Designing a minibinder against Desulfovibrio TsaE

The target is TsaE, a Desulfovibrio protein of tRNA threonylcarbamoyladenosine biosynthesis. The site is a largely acidic surface of helices and adjoining loops.

Target sequence: MASIILYSLEDTARFAEMLVKAVTADAKIRTLLLHGDLGSGKTTLTRFMALSLPGGSEAEVASPSFTLCNHYATVPPVLHCDLYHCAGSLPEELFEALDNPKVLNIIEWSELLPEQDRPEEYLDITLKACEEGRSLTIHAHGSRAEALLRHLRGQWPMRKA

Starting binder, 83 residues: NNHPPASAAEIQRLIEEGRRGIEGNVPLLEAAPDEDALWQVHKGHLARIRAYYRARLNPRDFEIVYTQLRRIHSAEYREIRRR

The two are predicted to dock like this:
């Protein structure tokens, strides 16, 4: 587990770049589960992550709350889903993407994704507004994700929350 | 689909039959020459399972049966990919 505070949009952009580059360097980690209330910064974090990938300048990142899933033609391709309104029935393209090692999944309101449908390797990321900016907490699931998180903690220019 | 609701026992039977079919197809997953081919075999198997049960079950029963079979097939796929 790691916790930090992002004091500005610049901090968020720098963190997003570092995170997505580290994640995509390991072919076995392809799912980021995002938690947080409306306005907590989930879509903003996603926008900066997508912008940091090849092809990202063409991505029109927006909240997928009503579209369910948005596709960004980055490398790797991004599937950006919001499960808030999906109680009981999740889209098939999400399940295909969760098993596809070539797609980076960024899933908002992911507490609605059943444990049995989660991949072996993923990061849980919680964003909360706080007095100083945004509080960000990461839990790793899977041995490769745990190693990645340890690496990020050791290389983090912002050492602590 | 206008198929009548299946009993709980029939639902369990369908899931067990699907599980055995998936187990019988594991060699096709194991024979895949690389990760991309493995993905394509997995995706193709799921599409066929989906089409088969969607044609035979009302939407509620389909979701119950297919959800379980998708999970079973994905577990086999992930195990083989791990190798």
């Amino acid at each position: 587990m790691a916790s930090i505070i992002l004091y500005s949009l610049e901090d968020t952009a720098r963190f997003a770049e570092m995170l997505v580059k580290a994640v995509t360097a390991d072919a076995k980690i392809r799912t980021l589960l995002l938690h947080g209330d409306l306005g907590s910064g989930k879509t903003t974090l996603t926008r900066f992550m997508a912008l940091s990938l090849p092809g990202g300048s063409e991505a029109e990142v927006a909240s997928p709350s009503f579209t369910l899933c948005n596709h960004y033609a980055t490398v790797p391709p991004v599937l950006h889903c919001d499960l808030y309104h999906c109680a009981g029935s999740l889209p098939e393209e999400l399940f295909e993407a969760l098993d596809n090692p070539k797609v980076l999944n960024i899933i908002e309101w992911s507490e609605l994704l059943p444990e049995q449908d989660r991949p072996e390797e993923y990061l849980d990321i919680t964003l909360k507004a706080c007095e100083e900016g945004r509080s960000l907490t990461i839990h790793a699931h899977g041995s490769r994700a745990e190693a990645l998180l340890r690496h990020l903690r050791g290389q983090w220019p912002m050492r602590k929350a | 689909n206008n198929h009548p609701p299946a009993s709980a026992a029939e639902i369990q039977r369908l899931i067990e039959e699907g599980r055995r079919g998936i187990e019988g197809n594991v060699p096709l997953l194991e024979a895949a020459p690389d990760e991309d081919a493995l993905w394509q075999v997995h995706k193709g198997h799921l599409a066929r399972i989906r089409a088969y049960y969607r044609a035979r079950l009302n939407p509620r029963d389909f979701e119950i049966v297919y959800t379980q079979l998708r999970r079973i097939h994905s577990a086999e796929y992930r195990e083989i990919r791990r190798r």

All structures and binding effects here are computed, not measured. Each mutant is made from, and compared with, the best design so far. Changed residues belong to the binder, and their contact partners to the target.

1. In helix 2, Asp36 forms a salt bridge with target Lys102, and Arg50 with Glu92. What follows from changing aspartate 36 to asparagine and arginine 50 to glutamine? Predicted affinity is lower. Asn36 hydrogen-bonds to Lys102, while Gln50 hardly reaches Glu92. Losing both charge pairs probably outweighs a new bridge from binder Lys43 to Glu96.

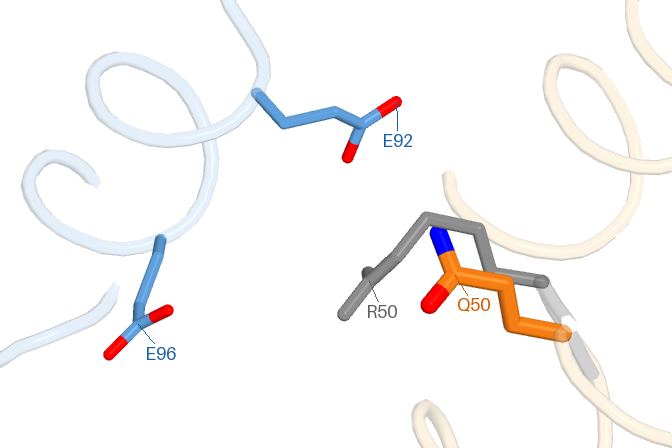
Arginine 50 to glutamine near Glu92 and Glu96, with the old side chain gray, the new one orange and target residues blue. In every panel, a dashed line is a polar contact in that particular model; the text counts only contacts that most of the models share.

2. Also in helix 2, Trp39 rests against Glu96, Asp99 and Asn100, and Lys43 grazes Glu96. How does changing tryptophan 39 to phenylalanine and lysine 43 to arginine fare? Computed binding goes up, and both changes are kept. Phe39 adds Pro101 to the old contacts, and Arg43 lies against Glu96 in a salt bridge. Better ring fit, charge pairing or both may contribute.

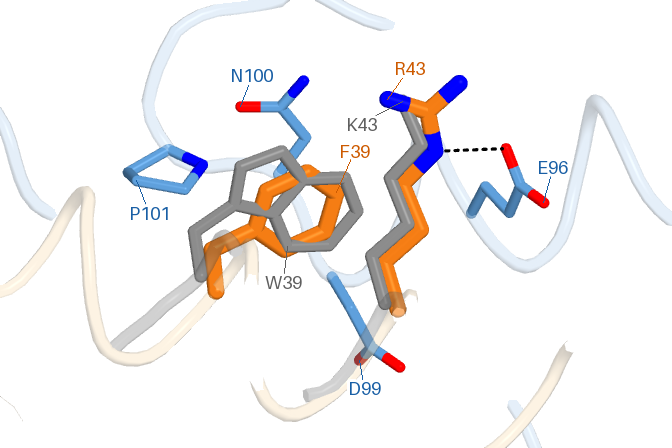
Tryptophan 39 to phenylalanine and lysine 43 to arginine, with target Glu96, Asp99, Asn100 and Pro101.

3. Glu35 in helix 2 pairs with Lys28 and touches Pro101, while Arg50 pairs with Glu92. What about glutamate 35 to leucine with arginine 50 to leucine? The predicted effect is strongly negative. The leucines still touch Pro101 and Glu92, suggesting that nonpolar contact cannot replace the lost salt bridges.

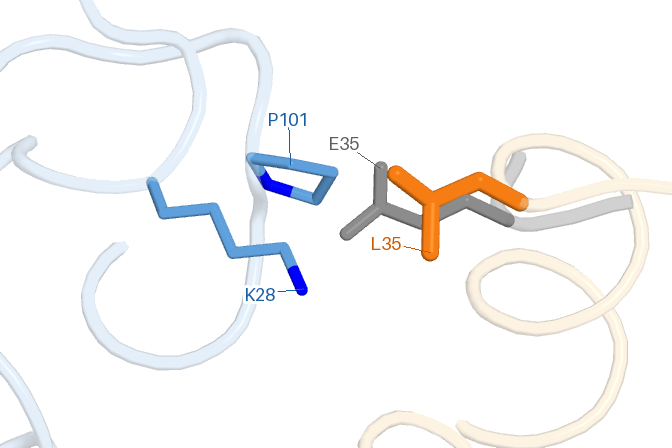
Glutamate 35 to leucine, with target Lys28 and Pro101.

4. Glu35 meets Lys28 and Pro101, and His42 in helix 2 hydrogen-bonds to Asp99. What comes of glutamate 35 to arginine with histidine 42 to tryptophan? Computed binding goes down sharply. No reliable binding arrangement emerges, so repulsion from Lys28 and crowding near Asp99 are only possibilities.

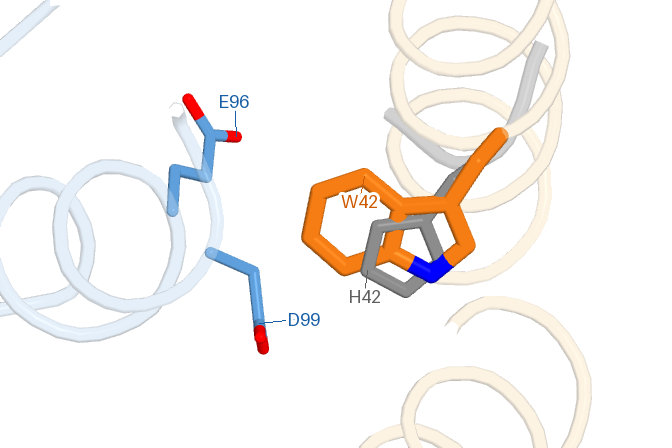
Histidine 42 to tryptophan, with target Glu96 and Asp99.

5. Tyr66 in helix 3 lies against Glu92 and hydrogen-bonds to it. What does changing tyrosine 66 to arginine do? Predicted affinity is much lower. Arg66 forms a salt bridge with Glu92, but the packing there disappears, as do contacts from binder Phe39 to Pro101 and binder Glu63 to Ser89. The ring's fit seems to matter more than an added charge.

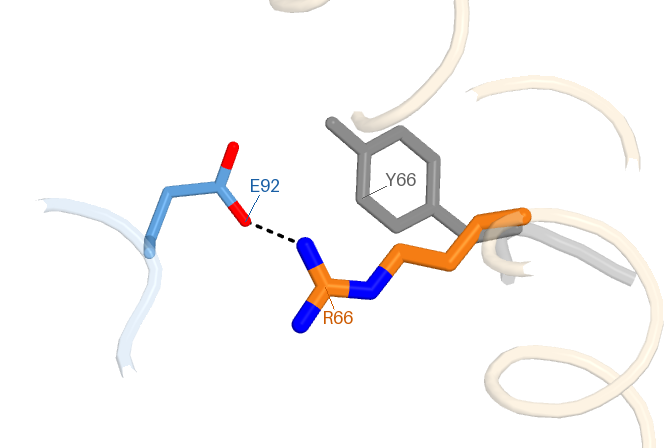
Tyrosine 66 to arginine, with target Glu92.

6. Gln68 in helix 3 has no lasting contact with the target. Does changing glutamine 68 to glutamate matter? Computed binding is essentially unchanged, and the change is not kept. Glu68 finds no partner either, which probably explains the indifference.

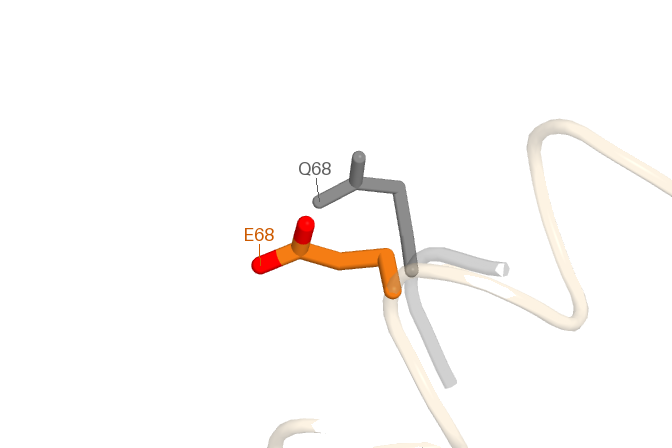
Glutamine 68 to glutamate, with no target residue near enough to draw.

7. Asp36 and Arg50 make close, charged contacts with Lys102 and Glu92, respectively. How does aspartate 36 to glutamate with arginine 50 to histidine compare? The mutant is computed to be unfavorable. Glu36 keeps the salt bridge but not the packing, and His50 loses hold of Glu92. The shorter, mostly neutral histidine is a plausible cause, though its effect is not isolated.

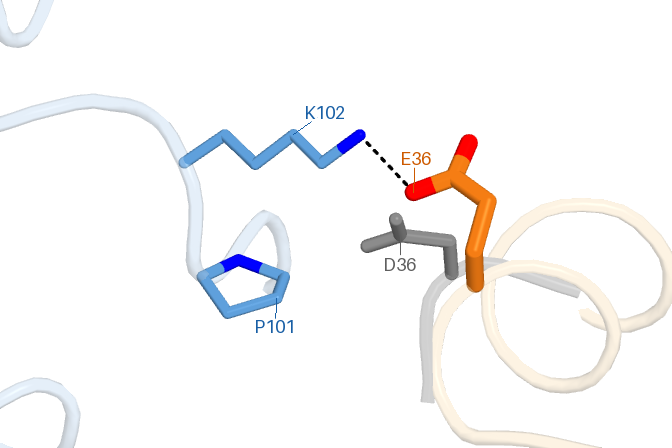
Aspartate 36 to glutamate, with target Pro101 and Lys102.

8. Phe39 sits against Glu96, Asp99, Asn100 and Pro101, and Glu63 in helix 3 touches Ser89. What happens with phenylalanine 39 to glutamine and glutamate 63 to asparagine? The pair is predicted to destabilize the complex severely. The binder cannot be placed with confidence, so lost aromatic packing remains a tentative explanation.

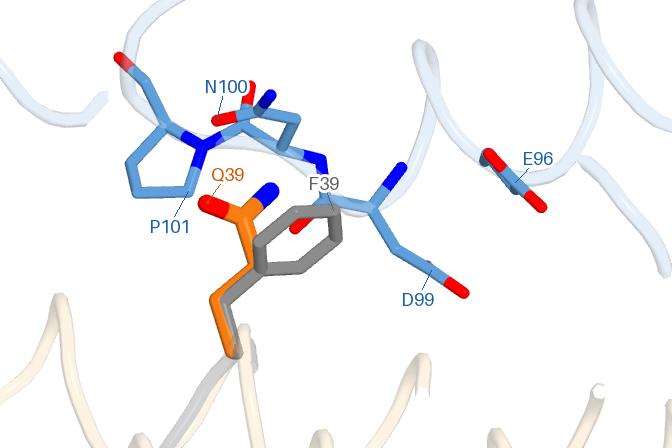
Phenylalanine 39 to glutamine, laid onto the earlier design's pose beside target Glu96, Asp99, Asn100 and Pro101.

9. Ser74 in helix 3 hydrogen-bonds to Asp99. What is the effect of serine 74 to arginine? Predicted affinity is higher, making this the best design so far. Arg74 lies along Asp99, forms a salt bridge with it and hydrogen-bonds to the Asp117 backbone. Binder Arg70 switches from Asp117 to Glu92, and binder Arg78 loses its bridge to Asp99. Arginine's reach and broad guanidinium group may suit this gap.

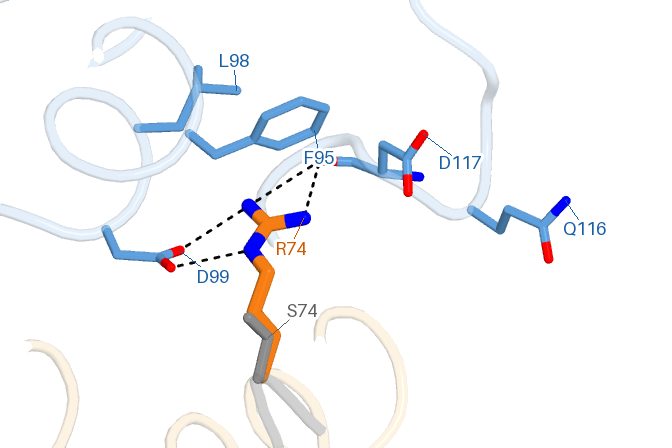
Serine 74 to arginine, with target Phe95, Leu98, Asp99, Gln116 and Asp117.

10. Asp36 pairs with Lys102, and His42 touches and hydrogen-bonds to Asp99. Where does aspartate 36 to glutamate with histidine 42 to tyrosine lead? Computed binding goes down. Glu36 touches Lys102 without a salt bridge, Tyr42 merely brushes Phe95, and binder Arg74 loses its bridge to Asp99. Weaker polar contacts at either spot could be responsible.

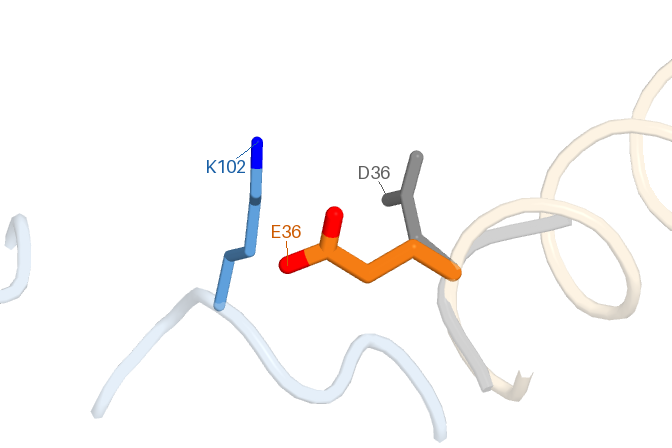
Aspartate 36 to glutamate, with target Lys102.

11. Ala51 in helix 2 has no regular partner, while Tyr77 in helix 3 touches Asp99 and hydrogen-bonds to its backbone. What about alanine 51 to glutamate with tyrosine 77 to leucine? The predicted effect is positive, and both changes carry forward. Glu51 makes no lasting contact, Leu77 still touches Asp99, and binder Arg81 now bonds to that backbone. These contacts do not clearly explain the gain.

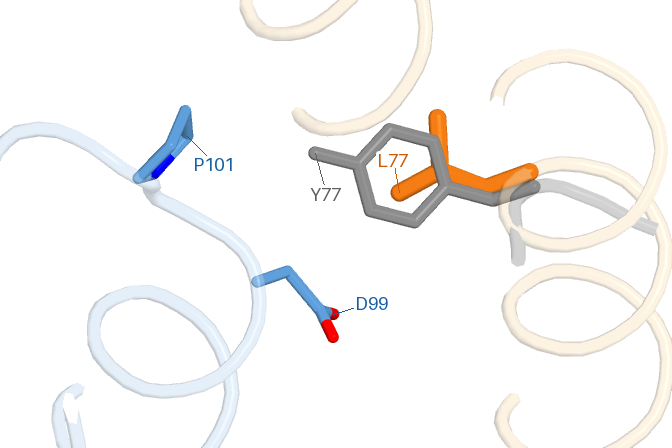
Tyrosine 77 to leucine, with target Asp99 and Pro101.

12. Arg74 links Asp99 and the Asp117 backbone. How does arginine 74 to glutamine fare? The change is computed to be unfavorable. Gln74 touches and hydrogen-bonds to Asp99 but lacks the salt bridge and the bond to Asp117, so it probably spans the gap less well.

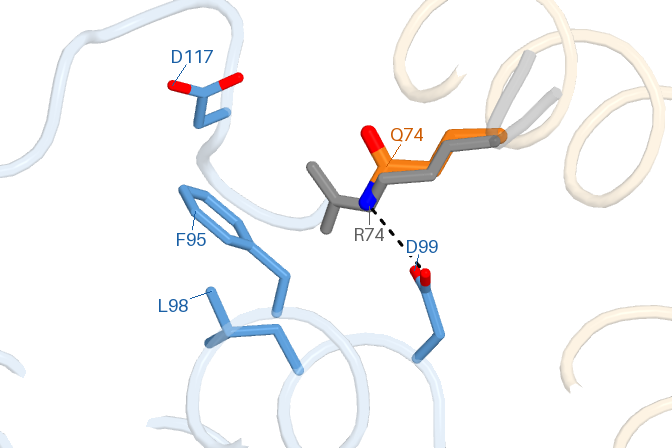
Arginine 74 to glutamine, with target Phe95, Leu98, Asp99 and Asp117.

13. Arg43 pairs with Glu96, and Tyr66 hydrogen-bonds to Glu92. What results from arginine 43 to phenylalanine with tyrosine 66 to arginine? Predicted affinity is far lower, and the model settles on no dependable placement. Arg66 is already costly alone, and removing the Glu96 bridge may add to the damage.

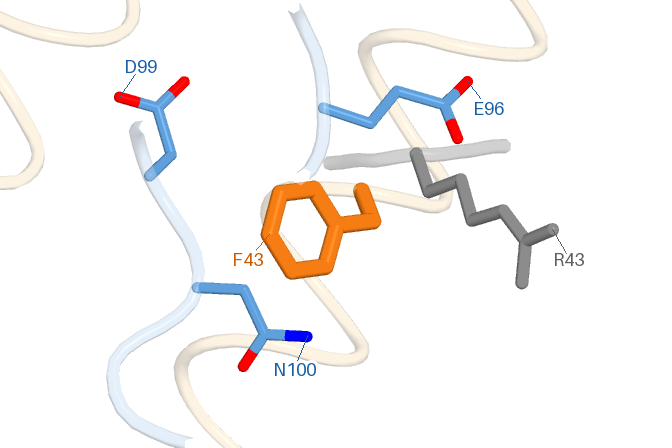
Arginine 43 to phenylalanine, with target Glu96, Asp99 and Asn100.

14. Arg74 has a salt bridge to Asp99 and a hydrogen bond to the Asp117 backbone. What does arginine 74 to lysine do? Computed binding goes down steeply. Lys74 keeps both interactions and also touches Phe95, so the contacts do not explain the loss. Positive charge alone is apparently not enough here.

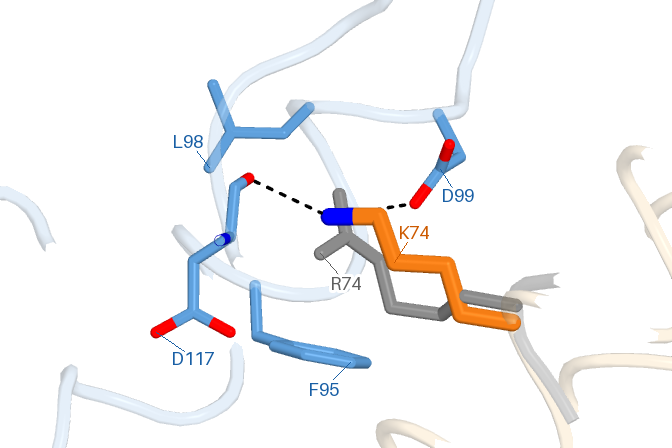
Arginine 74 to lysine, with target Phe95, Leu98, Asp99 and Asp117.

15. Arg43 pairs with Glu96, while Arg71 in helix 3 touches Gln116 and pairs with Asp117. What follows from arginine 43 to glutamine with arginine 71 to valine? The mutant is predicted to destabilize the complex greatly. Gln43 and Val71 still touch Glu96 and Gln116, but both salt bridges vanish. New bridges from binder Arg70 and Arg74 to Asp117 seem unable to compensate.

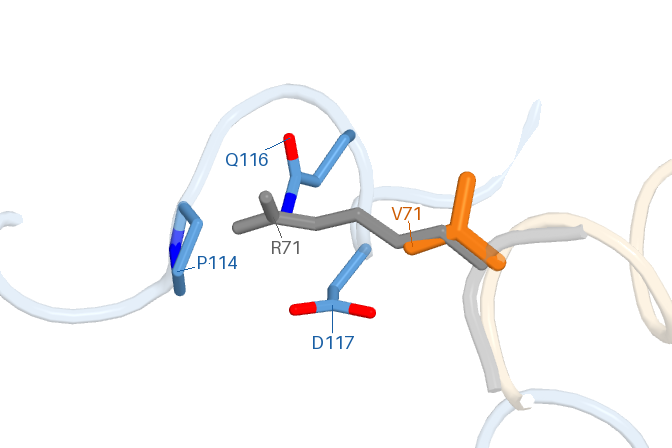
Arginine 71 to valine, with target Pro114, Gln116 and Asp117.

16. Arg43 pairs with Glu96, and Arg78 in helix 3 leans on Glu120. How does arginine 43 to glutamine with arginine 78 to leucine compare? The predicted effect is negative. Gln43 touches Glu96 without a charge pair, Leu78 scarcely meets Glu120, and binder Arg74 trades the Asp117 backbone for that of Arg118. Any of these shifts may contribute.

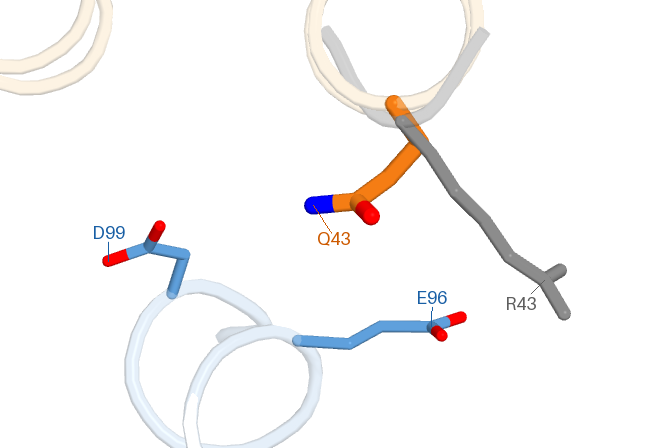
Arginine 43 to glutamine, with target Glu96 and Asp99.

The best design overall is mutant 11, which carries Phe39, Arg43, Glu51, Arg74 and Leu77. Its predicted affinity is far higher than the starting binder's, and its interface is modelled with confidence.

Final sequence: NNHPPASAAEIQRLIEEGRRGIEGNVPLLEAAPDEDALFQVHRGHLARIREYYRARLNPRDFEIVYTQLRRIHRAELREIRRR

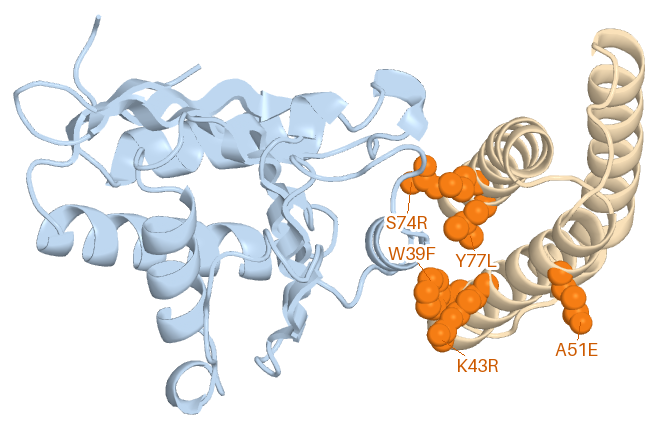
The final complex, with the target pale blue, the binder pale orange and side chains that differ from the start as orange spheres.

The predictions favor a binder that presents arginines to the target's acidic residues: Arg43 to Glu96, Arg50 to Glu92 and Glu96, Arg70 to Glu92, Arg71 to Asp117, Arg74 to Asp99 and Arg82 to Glu120. Among these they favor well-fitting rings, with binder Phe39 against Glu96, Asp99 and Asn100, His42 bonded to Asp99, and Tyr66 bonded to Glu92. At the edge, binder Asp36 complements Lys102, and leucine suffices at position 77. The evidence is clearest for Arg74 and Tyr66, where single changes isolate the effect.

The predictions argue against lysine or glutamine at binder position 74 and arginine at 66. Paired changes also caution against removing the charges at 43, 50 and 71, enlarging His42 or giving up the ring at 39. Charge matching appears to help only when the side chain's shape fits too.